The target, a putative sigma-54 specific transcriptional regulator from Enterobacteriaceae (possibly a single domain of it): MPVLIQGETGAGKECVAKYIHTVAFGENDNAPYIGVNCAAIPENMLEATLFGYDKGAFTGAIASVPGKMELANNGTLLLDEIGDMPLALQAKILRVLQEQQVERLGSNRQIKTQFSPDCLHQ

The starting design, a 66-residue minibinder: ELEIDEDSGLFPAFNEETDMIAIFDMPLRELIRRIEEAIEDEEERERIIRRLREMNRRFLRRIRRR

Here is the predicted structure of the unmutated complex.
Amino acid sequence: MPVLIQGETGAGKECVAKYIHTVAFGENDNAPYIGVNCAAIPENMLEATLFGYDKGAFTGAIASVPGKMELANNGTLLLDEIGDMPLALQAKILRVLQEQQVERLGSNRQIKTQFSPDCLHQ
Amino acid sequence: ELEIDEDSGLFPAFNEETDMIAIFDMPLRELIRRIEEAIEDEEERERIIRRLREMNRRFLRRIRRR
């Protein structure tokens, strides 16, 4: 039976998102379902919530915390009310999805950086 | 069969490399508008839009039983 998505508010959207998760992952108990309500998180905490942070990344960061995008691997990530997110952060999320890499805040480890000195010297 | 069109309030996308489904709470038409607003480089915009369309196509394949 097809699922008809109807609604003027978000009341039915979570049900549809959970249905999608169930259809996509079936009975896999290890497939996480992670929801992020972008309007409910203070703007200055959205990046830390989505991407995570290492211990010492800011005052009060007493432990490393994985981000929601990292936790949603092999599962489903719902970005609810994403229209309330600042445009710069929306662009970052879209670029991360394109590049398929996530760096935690405060990480000093090099994100995979491709450069070839051969192009300059050869 | 799950039918999702451009007028739905959700845009599901499947990333095969991380085995993750991302569900955006806005239709693709609006996501494209946001991309055009947020990203100044035309080539980058085109890459991201192409990637979003590809991920949606892979999502549809994922939920079909074949």

The site centered on the target strand from Thr76 to Asp80, which paired with the binder's second strand. On one flank the target offered Lys13 and a nonpolar helical surface around Ile20; on the other, Leu87, Leu94 and Leu97, bordered by Gln90 and Arg95. All structures and binding changes here were computed, not measured.

The first design put glutamine in place of binder Glu1 and alanine in place of Ile35, a predicted gain for binding. Position 1 gave up a faint contact with the target's N-terminus. In the binder's first helix, Ile35 had rested against target Leu94, which alanine only grazed, but binder Ile48 now met that leucine. The smaller side chain may have let the helices settle differently. Both mutations were kept.

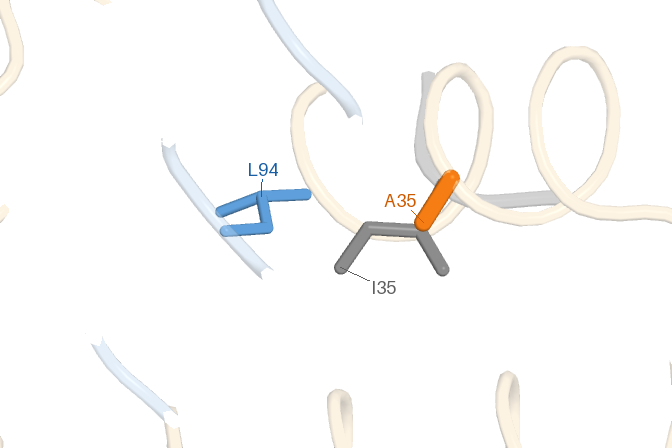
Alanine in place of binder Ile35 near target Leu94, with the old side chain gray, the new one orange and target residues blue. In every panel, a dashed line is a polar contact in that particular model; some don't hold up in repeat predictions, and the text doesn't count them.

Phenylalanine in place of binder Ile4, with proline in place of Gly9, was predicted to favor complex formation. These loop positions had scarcely engaged the target. Now both lay against target Ile5, and the proline also reached target Gln6. Added nonpolar surface or a stiffer loop could have helped, and the pair was carried forward.

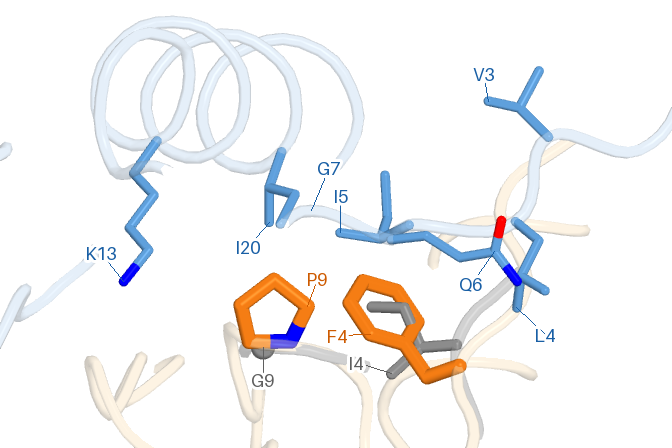
Phenylalanine and proline in place of binder Ile4 and Gly9, near target Ile5, Gln6 and Ile20.

The binder bearing isoleucine in place of Met20 and leucine in place of Asp25 was expected to engage the target far less tightly than the best design so far. No reliable pose emerged. Binder Met20 had touched target Ala72, while Asp25 had formed a salt bridge with target Lys13 and a hydrogen bond to the backbone of target Glu81. A leucine side chain can make neither bond, a plausible part of the loss.

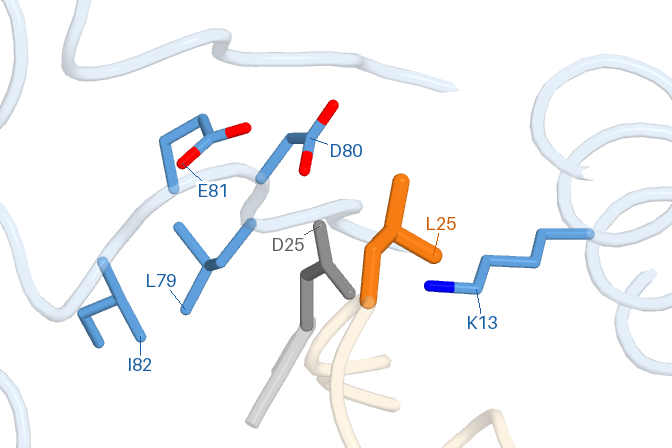
Leucine in place of binder Asp25, near target Lys13, Asp80 and Glu81.

According to the model, isoleucine in place of binder Leu31 and glycine in place of Leu52 likely diminished binding. Position 31 traded its contacts with target Gln90 for one with target Leu94. Position 52 lost that same leucine and merely brushed target Leu97. Glycine removes a hydrophobic side chain and tends to destabilize helices, so it was the likelier cause.

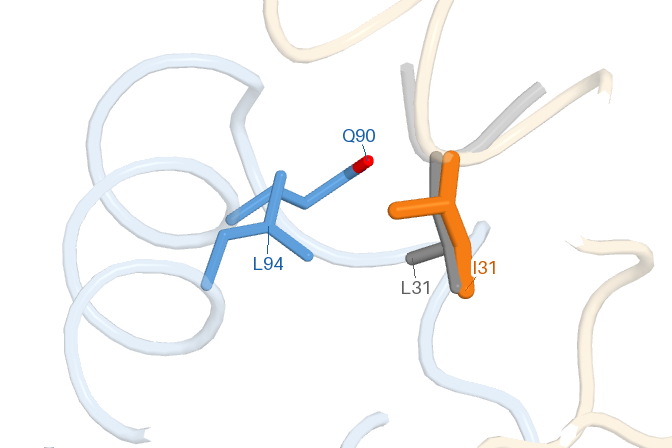
Isoleucine in place of binder Leu31, near target Gln90 and Leu94.

Judged against the best design so far, the binder with tryptophan in place of Gln1 and phenylalanine in place of Ile21 had a far looser predicted hold. By this stage Gln1 had backbone hydrogen bonds to target Met1 and Val3; tryptophan instead leaned on target Pro2. Phe21 preserved the strand pairing and reached target Ala24, but binder Arg62 lost its hydrogen bond to that alanine, perhaps through crowding.

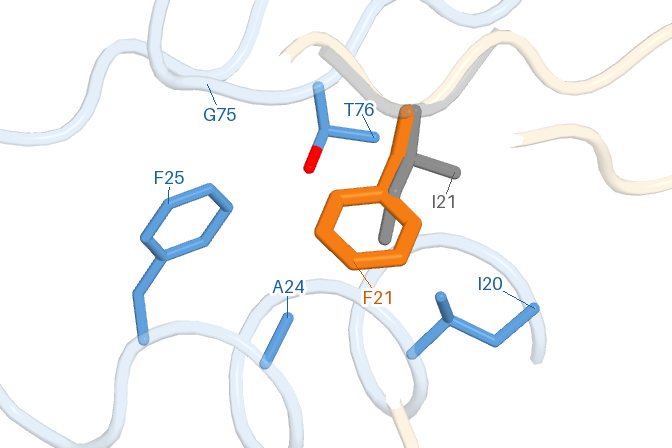
Phenylalanine in place of binder Ile21, near target Ala24, Phe25 and Thr76.

Leucine in place of binder Pro9 and glutamine in place of Asn15 amounted to a large predicted loss for binding. The complex could not be modelled with confidence. Pro9 had sat against target Ile5 and Gln6, whereas Asn15 had only skimmed target Leu97 and Gln100. Removing proline's constraint may have loosened the loop, though neither mutation was tested alone.

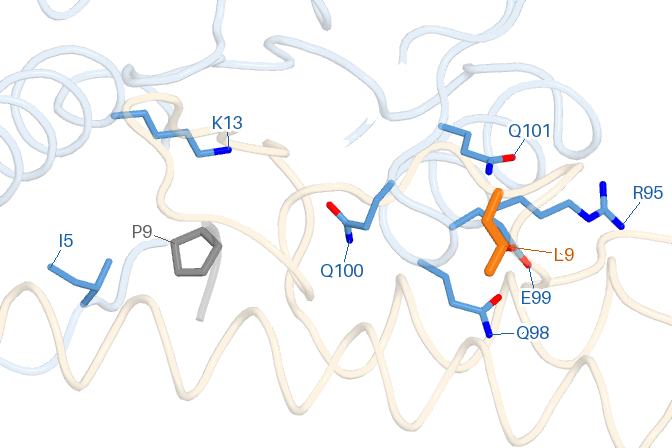
Leucine in place of binder Pro9, laid onto the earlier design's pose, with target Ile5, Lys13 and Gln100.

Phenylalanine in place of binder Leu10, with asparagine in place of Phe24, was computed to strongly disfavor complex formation. The binder's placement became uncertain. Leu10 had contacted target Lys13 and Val16, and Phe24 had nestled among target Leu79, Ile82, Ile93, Leu94 and Leu97. A small polar amide would be a poor match for so hydrophobic a pocket.

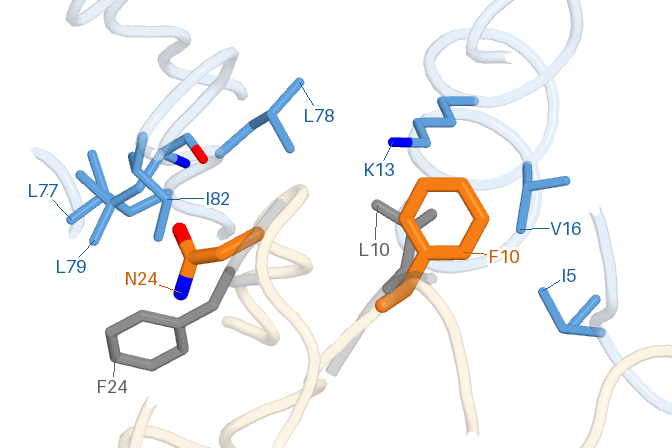
Asparagine and phenylalanine in place of binder Phe24 and Leu10, laid onto the earlier design's pose, with target Val16, Leu79 and Ile82.

The binder bearing valine in place of Phe24 and histidine in place of Arg47 engaged the target far less tightly in the prediction. Neither new residue held a steady contact, and the pose shifted. Arg47 had only grazed target Gln98, so attention again fell on position 24. Valine is nonpolar but short, suggesting that the pocket needed bulk as well as hydrophobicity.

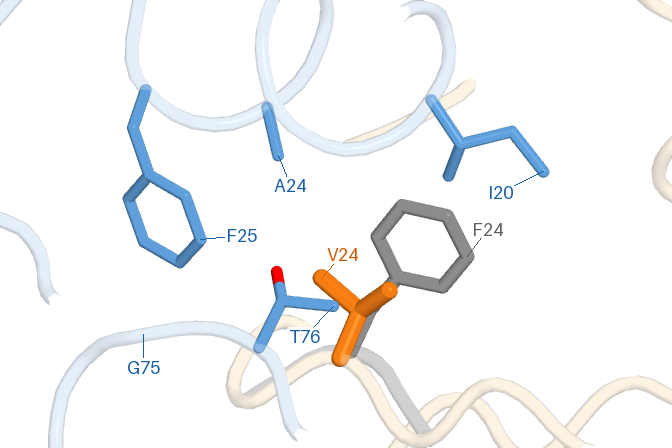
Valine in place of binder Phe24, the old binder laid onto the new pose, with target Ile20, Ala24 and Phe25.

By the model's account, histidine in place of binder Ile23 and arginine in place of Asp25 greatly diminished binding. No dependable arrangement was found. Ile23 had fitted against target Ala17, Ile20, Thr76 and Leu78, a largely nonpolar patch unlikely to welcome histidine. Arginine would also have brought a positive charge toward target Lys13, where a salt bridge had been.

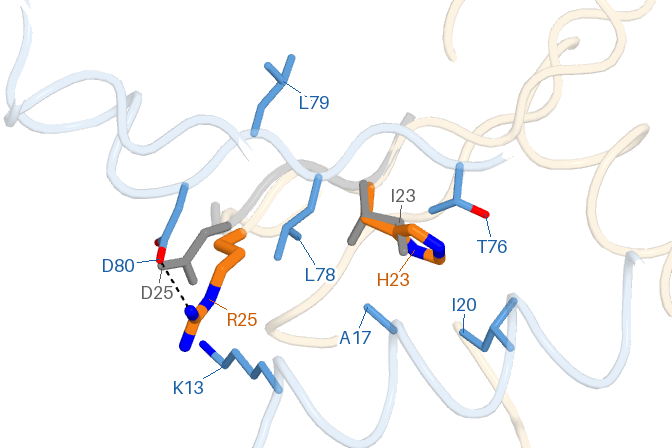
Histidine and arginine in place of binder Ile23 and Asp25, near target Lys13, Ile20 and Leu78.

Compared with the best design so far, the binder with glycine in place of Asp19 and asparagine in place of Arg34 had a firmer predicted hold. Gly19 lost backbone hydrogen bonds to target Asn74 and Gly75. Asn34 retained contact with target Leu87 and Gln90 but lacked arginine's bonds to the backbone of target Gly83 and Met85. These losses did not explain the gain, although elsewhere binder Asn15 bonded to the backbone of target Leu97 and binder Met20 reached target Leu77. Both mutations were kept.

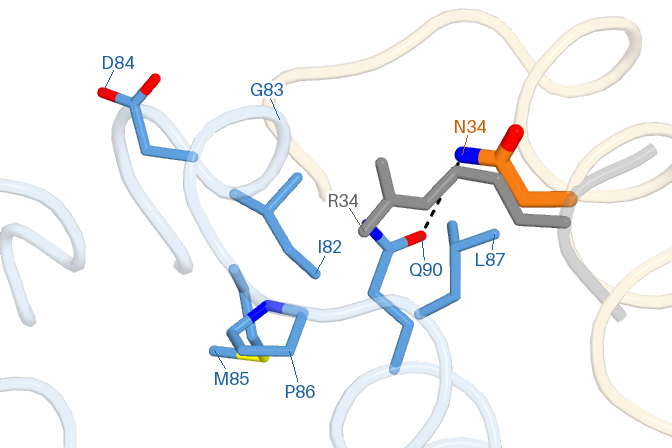
Asparagine in place of binder Arg34, near target Gly83, Met85, Leu87 and Gln90.

Serine in place of binder Ile21 and phenylalanine in place of Leu52 came out as a large loss in computed binding. Ser21 maintained the strand pairing and touched target Thr76, but no longer target Phe25. Phe52 kept target Leu94 and added target Leu97, which binder Met55 relinquished. Lost hydrophobic packing on the strand and crowding in the helix were both possible causes.

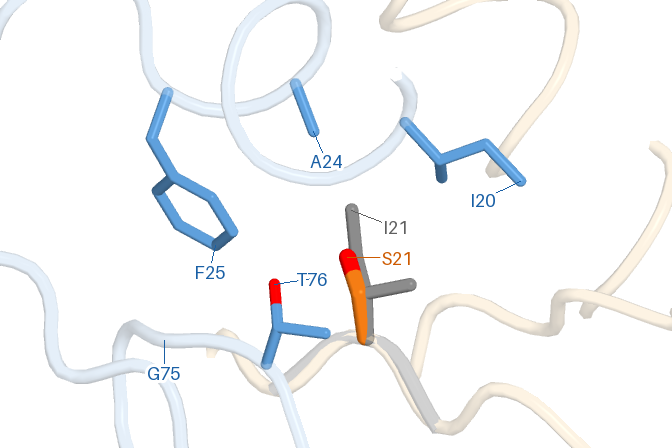
Serine in place of binder Ile21, near target Phe25, Gly75 and Thr76.

Tyrosine in place of binder Glu44, with valine in place of Arg62, was predicted to leave complex formation about unchanged. Tyr44 gave up a salt bridge to target Arg95 but lay along target Arg95 and Gln98 and hydrogen-bonded to target Glu99. Val62 still touched target Ala24, without arginine's hydrogen bond. Gains and losses may have balanced, and the pair was not adopted.

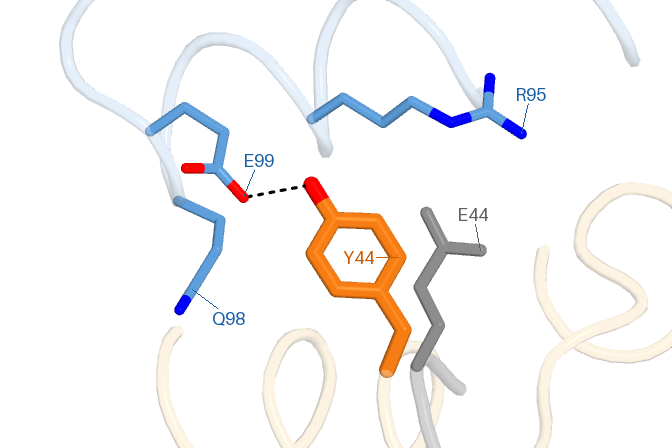
Tyrosine in place of binder Glu44, near target Arg95, Gln98 and Glu99.

The binder bearing alanine in place of Gly19 and methionine in place of Arg66 was modelled as engaging the target far less tightly. The pose changed, moving position 19 from near target Asn74 to target Pro2, and the faint contact of position 66 from target Val23 to target Gly12. Because the larger aspartate had once fitted at position 19, size alone was no explanation, and the cause remained unclear.

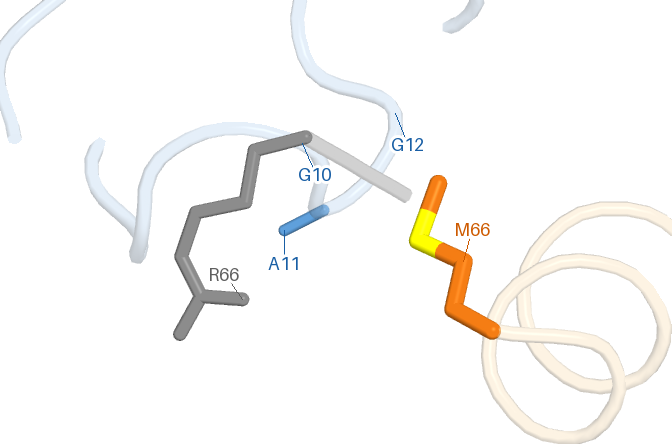
Methionine in place of binder Arg66, the old binder laid onto the new pose, with target Gly10, Ala11 and Gly12.

The model indicated that methionine in place of binder Leu2 and glutamate in place of Ala22 sharply diminished binding. Each kept its partner on the target, Tyr19 and Leu97 respectively, but binder Asn15 and Met55 both lost contact with that leucine. Methionine was a conservative change, so a charge set against a hydrophobic surface seemed the more probable cause.

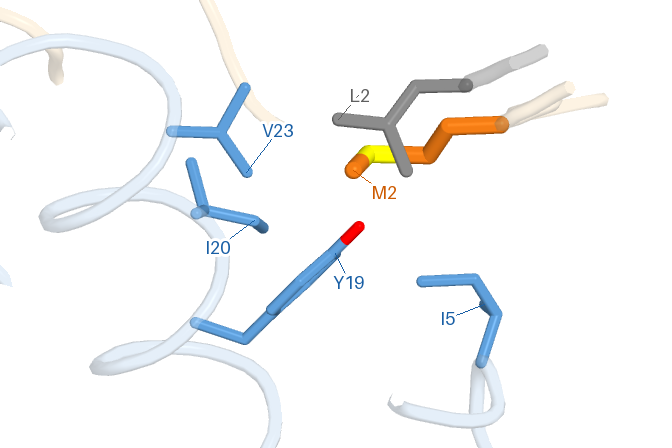
Methionine in place of binder Leu2, near target Tyr19, Ile20 and Val23.

Against the best design so far, phenylalanine in place of binder Leu31 and glutamine in place of Ile39 gave a much looser predicted hold. Phe31 reached target Leu94 while binder Phe24 lost it, as though the rings competed for space. Polar Gln39 hardly met target Ala91, where isoleucine had packed, and the salt bridge from binder Glu44 to target Arg95 disappeared.

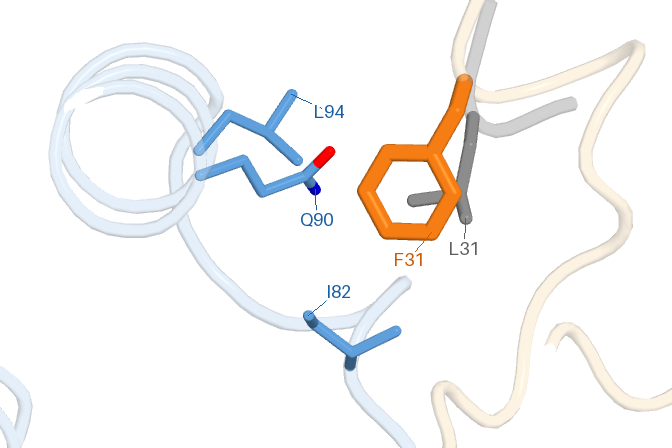
Phenylalanine in place of binder Leu31, near target Ile82, Gln90 and Leu94.

Isoleucine in place of binder Met26 and arginine in place of Asn34 represented a predicted loss for binding. Ile26 still touched target Ile82, and the restored arginine hydrogen-bonded to the backbone of target Gly83 instead of to target Gln90. Binder Phe24 meanwhile lost target Ile93 and Leu94, so either mutation may have disturbed the seating of that ring.

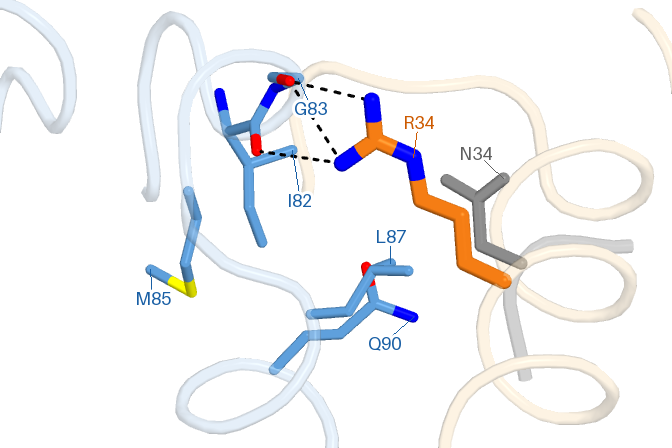
Arginine in place of binder Asn34, near target Gly83, Leu87 and Gln90.

Phenylalanine in place of binder Asp25, with glutamine in place of Glu44, was expected to disfavor complex formation. The salt bridges to target Lys13 and Arg95 were both gone. The new ring lay against target Lys13, Ala17 and Asp80, and glutamine hydrogen-bonded to target Arg95, but these neutral contacts apparently did not make up for the charge pairs.

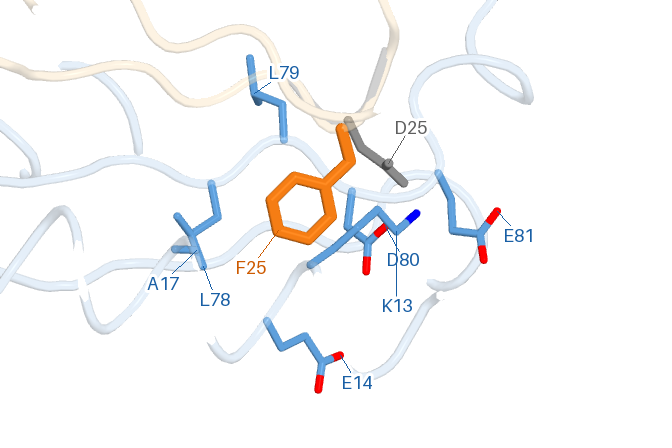
Phenylalanine in place of binder Asp25, near target Lys13, Ala17 and Asp80.

The binder bearing leucine in place of Ile23 and isoleucine in place of Leu31 was predicted to engage the target about as tightly as the best design so far, and was not adopted. Leu23 reproduced isoleucine's packing and strand pairing, as suited a similar aliphatic side chain. Ile31 again met target Leu94. Its apparent tolerance here hinted that glycine at binder position 52 had caused the earlier loss.

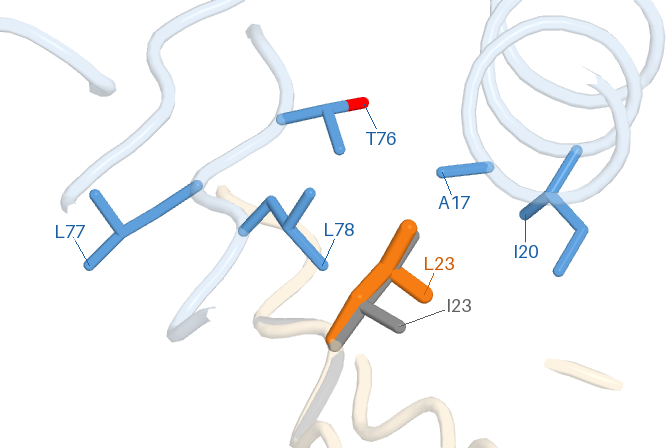
Leucine in place of binder Ile23, near target Ala17, Ile20, Thr76 and Leu78.

The best design overall, predicted to bind far better than the start, carried Gln1, Phe4, Pro9, Gly19, Asn34 and Ala35: QLEFDEDSPLFPAFNEETGMIAIFDMPLRELIRNAEEAIEDEEERERIIRRLREMNRRFLRRIRRR

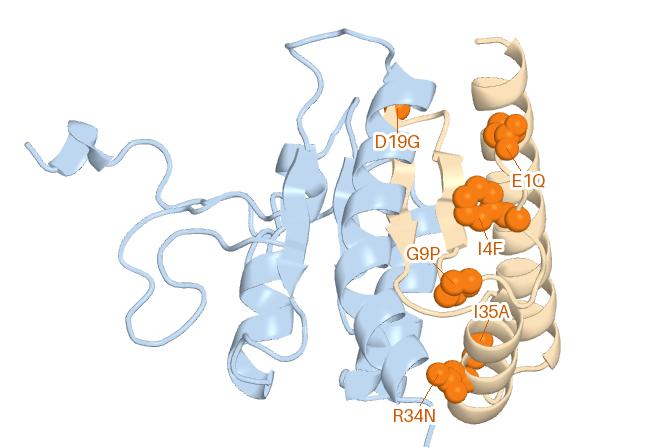
The final complex, with the target pale blue, the binder pale orange and side chains that differ from the start as orange spheres.

The predictions favored a binder whose strand paired with target Gly75, Leu77 and Leu79 and carried well-fitted hydrophobic side chains: isoleucine at 21, alanine at 22, isoleucine or leucine at 23, and phenylalanine at 24 for the pocket around target Leu94. Binder Asp25 suited target Lys13, and binder Ile39, Ile48 and Leu52 covered the target helix from Ala91 to Gln98. The gains came around this core, always from paired mutations, and included phenylalanine and proline in the N-terminal loop and smaller residues at 19, 34 and 35.

The predictions disfavored designs with polar side chains at binder positions 21 to 24, a smaller residue at 24, no negative charge at 25, glycine at 52, or aromatic rings at 21, 31 or 52. Since no mutation was made alone, each of these preferences remained an inference.